# Design review: a minibinder against a Thermoactinomyces JAB domain-containing protein

Target, a JAB domain-containing protein from Thermoactinomyces: MPSYYTIHQHVVEQIKEYCYKKYPDEGYGFLAGHLTTITHFFPVPSQNRTPCSLEPEPSAYFDIIKQIRSNQLEWLGVMRSHPLTQAYPSNRDLSAWSFANKSLWIMSLKDKEMQFCAYYIHDRKAIPLMFKIIE

Starting binder: NEIELDFDILKELASFFQKSKNKKAQEGVKKFKELKAKKGSEEFKKDLPKLVEDQKKALVHVFLQMQGLIDPNQ

The two are predicted to dock like this:
Amino acid sequence: MPSYYTIHQHVVEQIKEYCYKKYPDEGYGFLAGHLTTITHFFPVPSQNRTPCSLEPEPSAYFDIIKQIRSNQLEWLGVMRSHPLTQAYPSNRDLSAWSFANKSLWIMSLKDKEMQFCAYYIHDRKAIPLMFKIIE
Amino acid sequence: NEIELDFDILKELASFFQKSKNKKAQEGVKKFKELKAKKGSEEFKKDLPKLVEDQKKALVHVFLQMQGLIDPNQ
């Protein structure tokens, strides 16, 4: 299980722009690339949060999976923003997460300076991941 | 063919579940395999588009449950 990732700077900038545009709503999207290098961010478009937190149509998720597949990418994890809380998984995230080899990336907008952290979740515990931003 | 593309995408989504010990993920993989077995059947031909749409909704729901984004059923 890898414990070290790299992510391109332009991807971090895309994530940041998306999360600030969504503020104060939560952002969510897929991270894809090869092995431990994240090269792509695919935001899930959302007009509003639904009452059950589901998108009204599954097409947005299917379109993203199609793009990952057609670009010969590997799904590496997901990103979501915490507009009002720290960059750490919630108790529900810890108890529900079922992807042993996929990373959870959290961008917090709680403080003036943005915080961006990555984790695996295993046995309901957050395992911090080291990563480096590359050009 | 739209149905064929849908099956390709459903297969990709189900592959995200395959190594999970989550019961709902395992049920989702099983239901996808059952749906795939109906894909050439004259018995289900008229119903297949609706069955595919129902499966899309079901797998996305499980995918979100596996991340803590929606409440899991028990």
């Amino acid at each position: 299980m890898p414990s070290y990732y790299t992510i391109h700077q332009h991807v971090v900038e895309q994530i940041k722009e998306y999360c600030y545009k969504k503020y104060p709503d939560e952002g969510y999207g897929f991270l894809a690339g090869h092995l431990t290098t994240i090269t792509h961010f695919f935001p899930v478009p959302s007009q509003n949060r639904t009452p059950c937190s589901l998108e009204p149509e599954p097409s947005a998720y299917f379109d993203i999976i199609k793009q990952i597949r057609s670009n010969q990418l590997e799904w590496l994890g997901v990103m979501r923003s915490h507009p009002l809380t720290q960059a750490y998984p919630s108790n529900r995230d810890l108890s529900a997460w079922s992807f042993a080899n996929k990373s959870l990336w959290i961008m917090s907008l709680k403080d003036k300076e943005m915080q961006f952290c990555a984790y695996y979740i295993h046995d309901r515990k957050a395992i911090p991941l080291m990563f480096k931003i590359i050009e | 063919n739209e149905i064929e593309l849908d099956f390709d995408i459903l297969k990709e989504l189900a592959s995200f579940f395959q190594k999970s010990k989550n019961k709902k993920a395992q049920e989702g993989v099983k239901k996808f395999k059952e749906l795939k077995a109906k894909k050439g059947s004259e018995e289900f031909k008229k119903d297949l588009p609706k069955l595919v749409e129902d499966q899309k909704k079901a797998l996305v729901h499980v995918f979100l449950q596996m991340q803590g984004l929606i409440d899991p059923n028990q």

All structures and binding outcomes described here are computed rather than measured.

1. The first mutant carries F16T, in helix 1 of the binder, where F16 rests against target I65 and W75. Once F16T is introduced, the binder is predicted to be neither tighter nor weaker than the starting design, which remains the reference. T16 touches target F99 instead, and binder E2 and D6 gain salt bridges with target K66. The aromatic ring appears dispensable here.

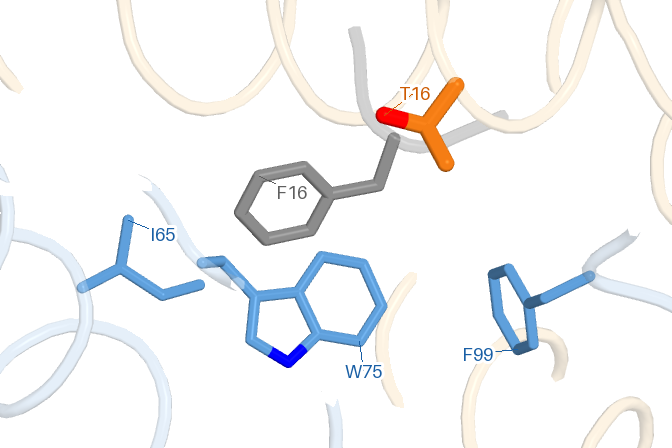
F16T beside target I65, W75 and F99, with the old side chain in gray, the new one in orange and target residues in blue. Dashes in these pictures mark polar contacts in a single prediction; only those that persist from model to model count as bonds in the text.

2. This mutant combines D6S and Q67L. Binder D6 only grazes target F62, while Q67, in helix 3, hydrogen-bonds to target Y28, lies against Y28, W97 and F99, and makes a backbone hydrogen bond to R80. The modelled complex is likely no different in strength from the reference, and neither mutation is kept. In a shifted pose, S6 has no stable contact and L67 meets target Y28 and R80. The glutamine's hydrogen bonds seem replaceable in this setting.

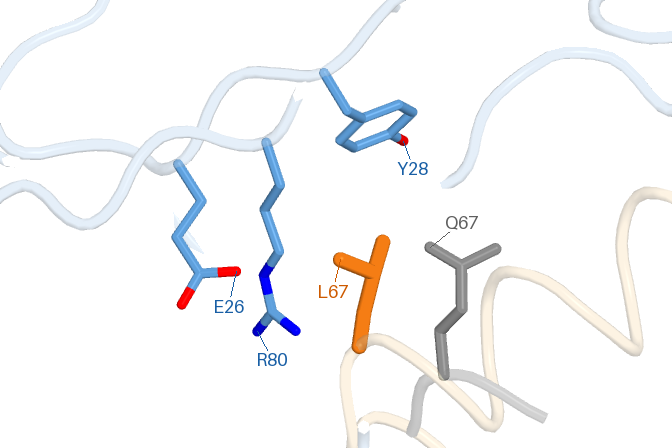
Q67L near target E26, Y28 and R80, with the old binder superimposed on the new pose.

3. E12K reverses a helix 1 charge next to target I65, and L69I alters a loop residue lying against target Y28 and R80. Against the reference, this mutant loses heavily on predicted affinity and is dropped. It cannot be placed reliably on the target. A lysine might be repelled by nearby target R69, but the effects of the two mutations cannot be separated.

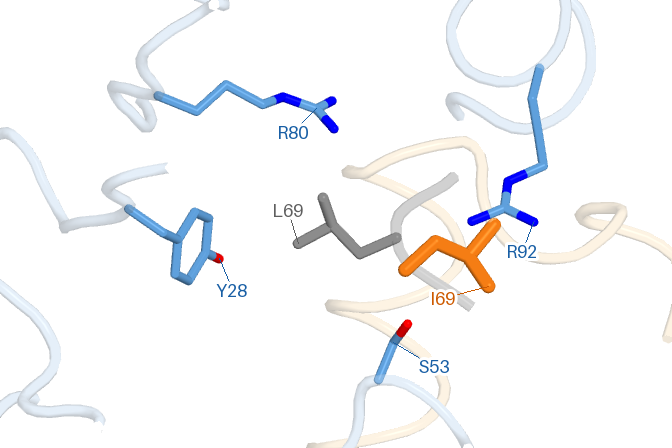
L69I overlaid on the reference pose, with target Y28, S53, R80 and R92.

4. I9D replaces a helix 1 isoleucine nestled among target F62, I65 and K66. The computed verdict is a severely impaired binder, so I9 stays. No dependable binding arrangement emerges. The probable cause is the loss of a hydrophobic anchor, together with the cost of stripping water from a carboxylate beside nonpolar side chains.

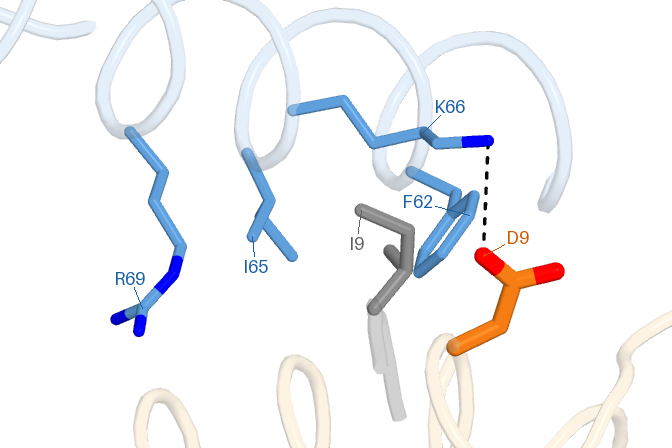
I9D among target F62, I65, K66 and R69.

5. K57R exchanges one basic residue for another in helix 3, where K57 leans on target P58. With K57R, the modelled complex seems just as tightly bound, and the reference stands. R57 touches the same proline, which suggests that either long side chain can supply this contact.

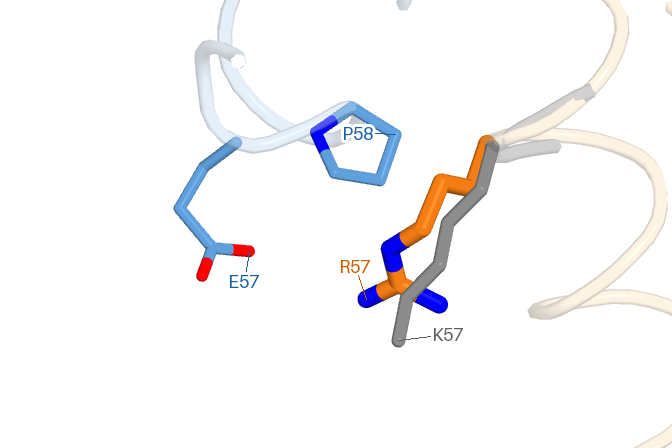
K57R next to target E57 and P58.

6. I9F puts a ring at the position touching target F62, I65 and K66, while D71E lengthens a binder loop residue with no lasting contact. Once both are introduced, the binder is predicted to be weaker, and neither is retained. E71 forms a salt bridge with target R92, but F9 keeps only K66. The ring may fit the isoleucine's site too poorly for the new salt bridge to compensate, though neither mutation is tested alone.

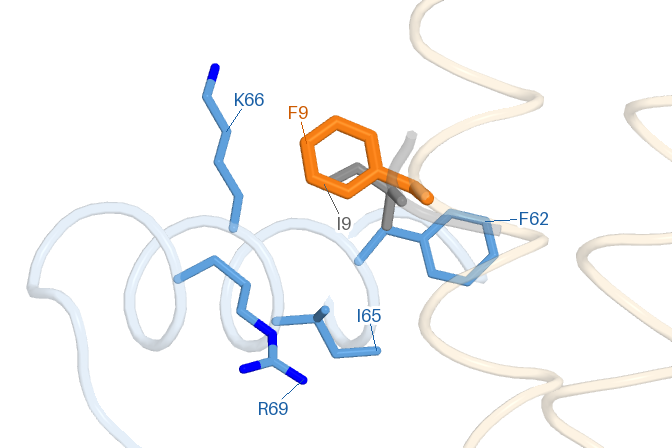
I9F with target F62, I65, K66 and R69.

7. Q67M removes the binder amide that hydrogen-bonds to target Y28 and sits against W97 and F99. The computed complex is likely looser than with the reference, so the mutation is set aside. M67 lies among target F30, V78, W97 and F99 and no longer touches Y28. Since leucine keeps Y28 in the neutral mutant 2, leaving that tyrosine may cost more than the hydrophobic packing returns.

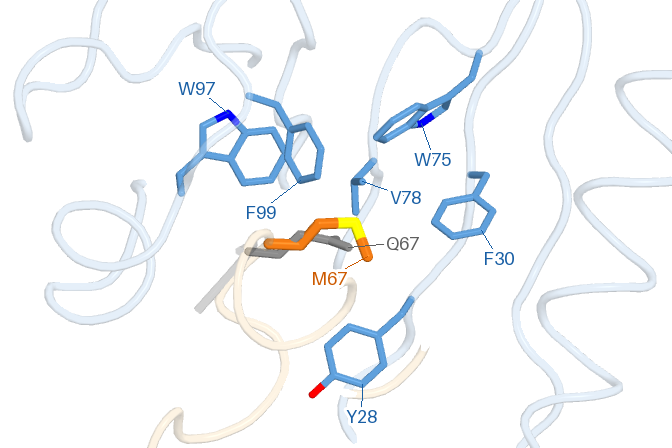
Q67M amid target Y28, F30, V78, W97 and F99.

8. E12F turns the binder glutamate beside target I65 into an aromatic residue. Against the reference, it ties on predicted affinity and is not adopted. F12 spreads across target I65, R69 and W75, but the pose moves, separating binder L10 from target F62 and binder L13 from target I65. The gains and losses plausibly cancel.

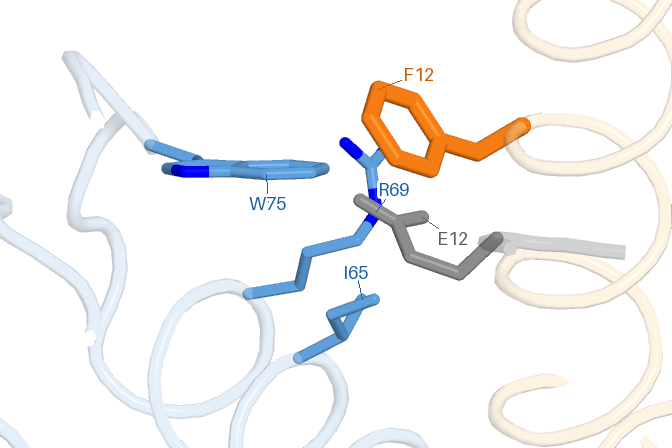
E12F alongside target I65, R69 and W75.

9. L5W enlarges a helix 1 residue that only brushes target K66. The predicted verdict is an equivalent binder, leaving the reference unchanged. W5 reaches target R69 and S70 as the binder repositions, while binder I9 loses target I65. Added bulk at this edge appears to trade one contact for another.

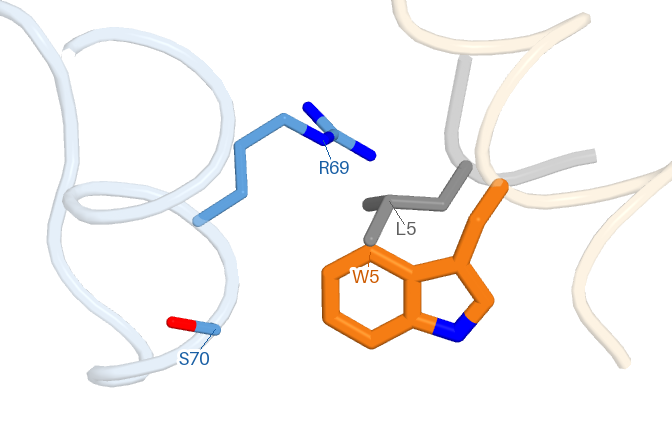
L5W near target R69 and S70, with the old binder superimposed on the new pose.

10. K56A trims a helix 3 lysine that lies across target P58 and F62. With K56A, the modelled complex seems more loosely bound, and K56 is retained. A56 still touches F62 but loses P58, and the pose shifts. The lysine's long hydrocarbon stem probably provides packing that a methyl group cannot match.

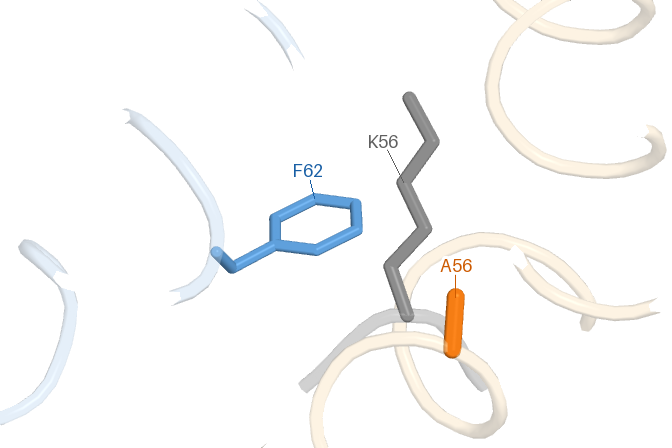
K56A beside target F62, with the old binder superimposed on the new pose.

11. I9Q and Q67V change both the binder isoleucine on target F62, I65 and K66 and the glutamine on target Y28, W97 and F99. Once they are introduced, binding is expected to weaken, and both are discarded. Q9 holds only F62, while V67 touches V78, W97 and F99 but not Y28. Either could be responsible, as each echoes an earlier loss at its position.

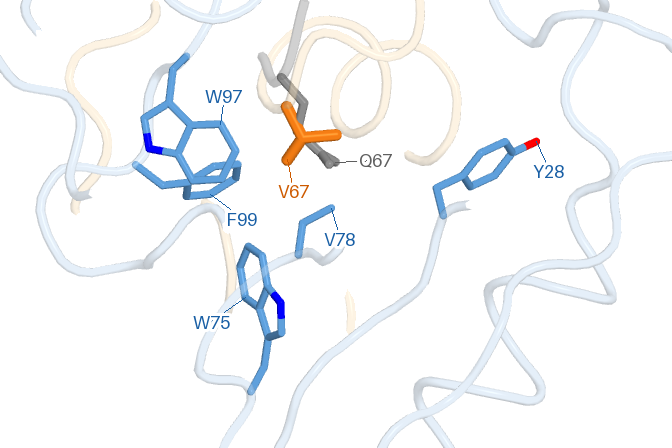
Q67V among target Y28, V78, W97 and F99.

12. H61Y and F63Y both fall in helix 3. H61 has no persistent target partner, whereas F63 sits against target F30, W75 and F99. The modelled complex is likely far looser than with the reference, and the pair is rejected. Y61 of the binder remains unengaged. In an altered pose, binder Y63 leaves its former partners, hydrogen-bonds to target Y28 and touches target Y61. A hydroxyl may be poorly tolerated in the aromatic cluster, although F63Y is not tested separately.

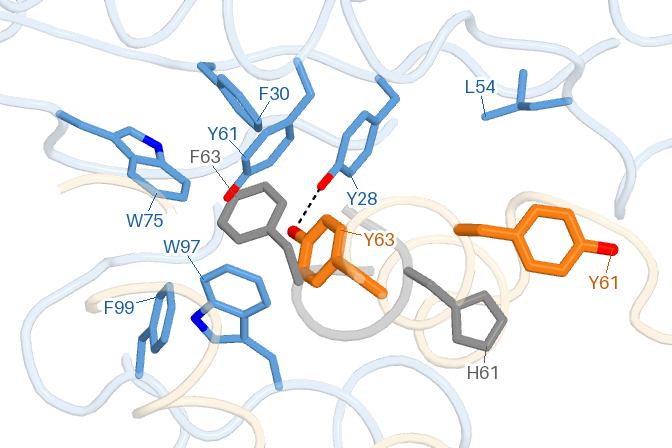
F63Y and H61Y with target Y28, F30, Y61, W75 and F99.

13. Q67K places a positive charge where the binder glutamine contacts target Y28, R80, W97 and F99. Against the reference, this mutant wins on predicted affinity by a wide margin and becomes the new reference. K67 touches only Y28, which fits the value of keeping that contact but does not explain so large a gain. The pose also shifts: binder E2 and D6 form salt bridges with target K66, and binder L5 meets target R69. The overall repositioning may be what helps, since those same salt bridges also appear in mutants that bring no improvement.

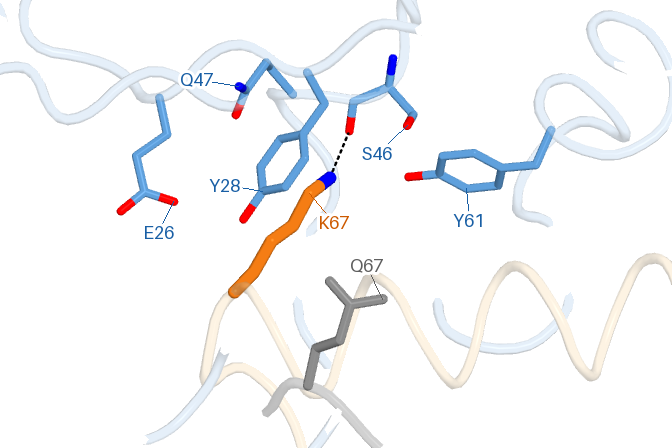
Q67K near target E26, Y28, Q47 and Y61, with the old binder superimposed on the new pose.

14. E12H and F16W are made on the Q67K reference. Here binder E12 forms salt bridges with target R69 and K102, and binder F16 rests on target W75, F99, A100 and K102. The computed verdict is a greatly impaired binder, and neither mutation goes forward. With no trustworthy pose, the cause is uncertain. Histidine would give up the salt bridges and tryptophan may crowd its site, though the neutral E12F shows that the acid is dispensable in the starting design.

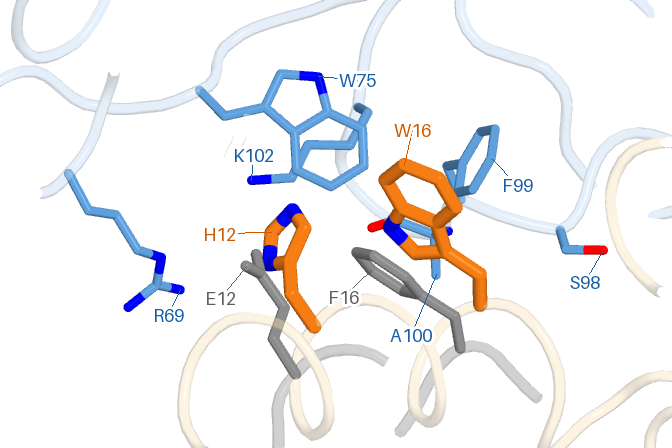
F16W and E12H overlaid on the reference pose, with target R69, W75, F99 and K102.

15. V60L lengthens a helix 3 residue that touches target E57 and Y61 in the reference. With V60L, the complex seems far more loosely bound in the prediction, so V60 stays. The mutant has no reliable placement on the target. Because both residues are hydrophobic, shape is the likelier problem: the helix may sit too close to the target to admit leucine.

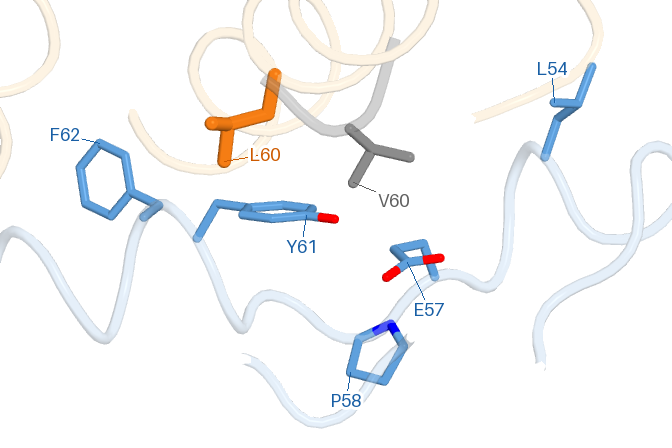
V60L overlaid on the reference pose, with target E57, P58, Y61 and F62.

16. F16D replaces the binder ring lying on target W75, F99, A100 and K102, and P49K changes a helix 3 residue with no regular target contact. Once both are introduced, the binder is predicted to be tighter, and it becomes the reference. D16 still touches F99 and K102, forms a salt bridge with K102 and hydrogen-bonds to the side chain and backbone of target N101, while its own backbone bonds to that of A100. Binder L13, S15 and F17 gain contacts with target W75, N101 and F99, respectively. This polar network plausibly suits the target loop better than a ring does. K49 makes no stable contact, but removing a proline could steady its helix, so the credit cannot be assigned to either mutation alone.

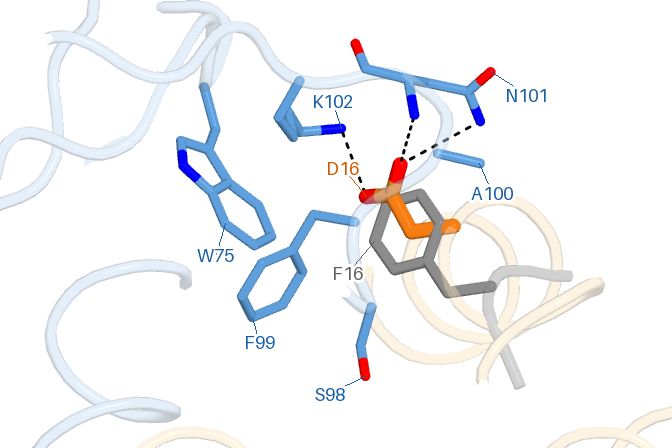
F16D beside target F99, A100, N101 and K102.

The best design carries F16D, P49K and Q67K. It is predicted to bind far more tightly than the starting binder, and its interface is modelled with confidence.

Final binder: NEIELDFDILKELASDFQKSKNKKAQEGVKKFKELKAKKGSEEFKKDLKKLVEDQKKALVHVFLQMKGLIDPNQ

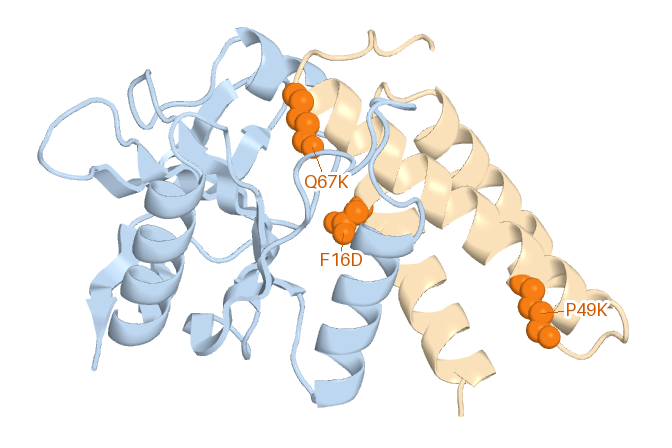
The whole final complex, with the target in pale blue, the binder in pale orange and side chains that differ from the start as orange spheres.

The predictions favor a closely fitted hydrophobic core supplied by binder helices 1 and 3. Binder I9, L13 and L59 cover the target surface around F62, binder V60 meets target P56, P58 and Y61, and binder F63 sits among target Y28, F30, Y61, V78 and F99. The preferred side chains are isoleucine at 9, a compact valine at 60, phenylalanine at 63 and a long residue such as lysine at 56. At 67, lysine touching target Y28 gives the largest predicted gain.

Around that core, the favored design sets acids against the target's basic residues: binder E2 and D6 face K66, E12 faces R69 and K102, and D16 engages the A100 to K102 loop. Aspartate at 16 is supported in combination with lysine at 49.

The predictions argue against aspartate at binder position 9, alanine at 56, leucine at 60 and methionine at 67. Paired mutations also cast doubt on phenylalanine or glutamine at 9, lysine or histidine at 12, tryptophan at 16, tyrosine at 63, valine at 67 and isoleucine at 69. Extra aromatic bulk at 5 or 12 brings no predicted benefit.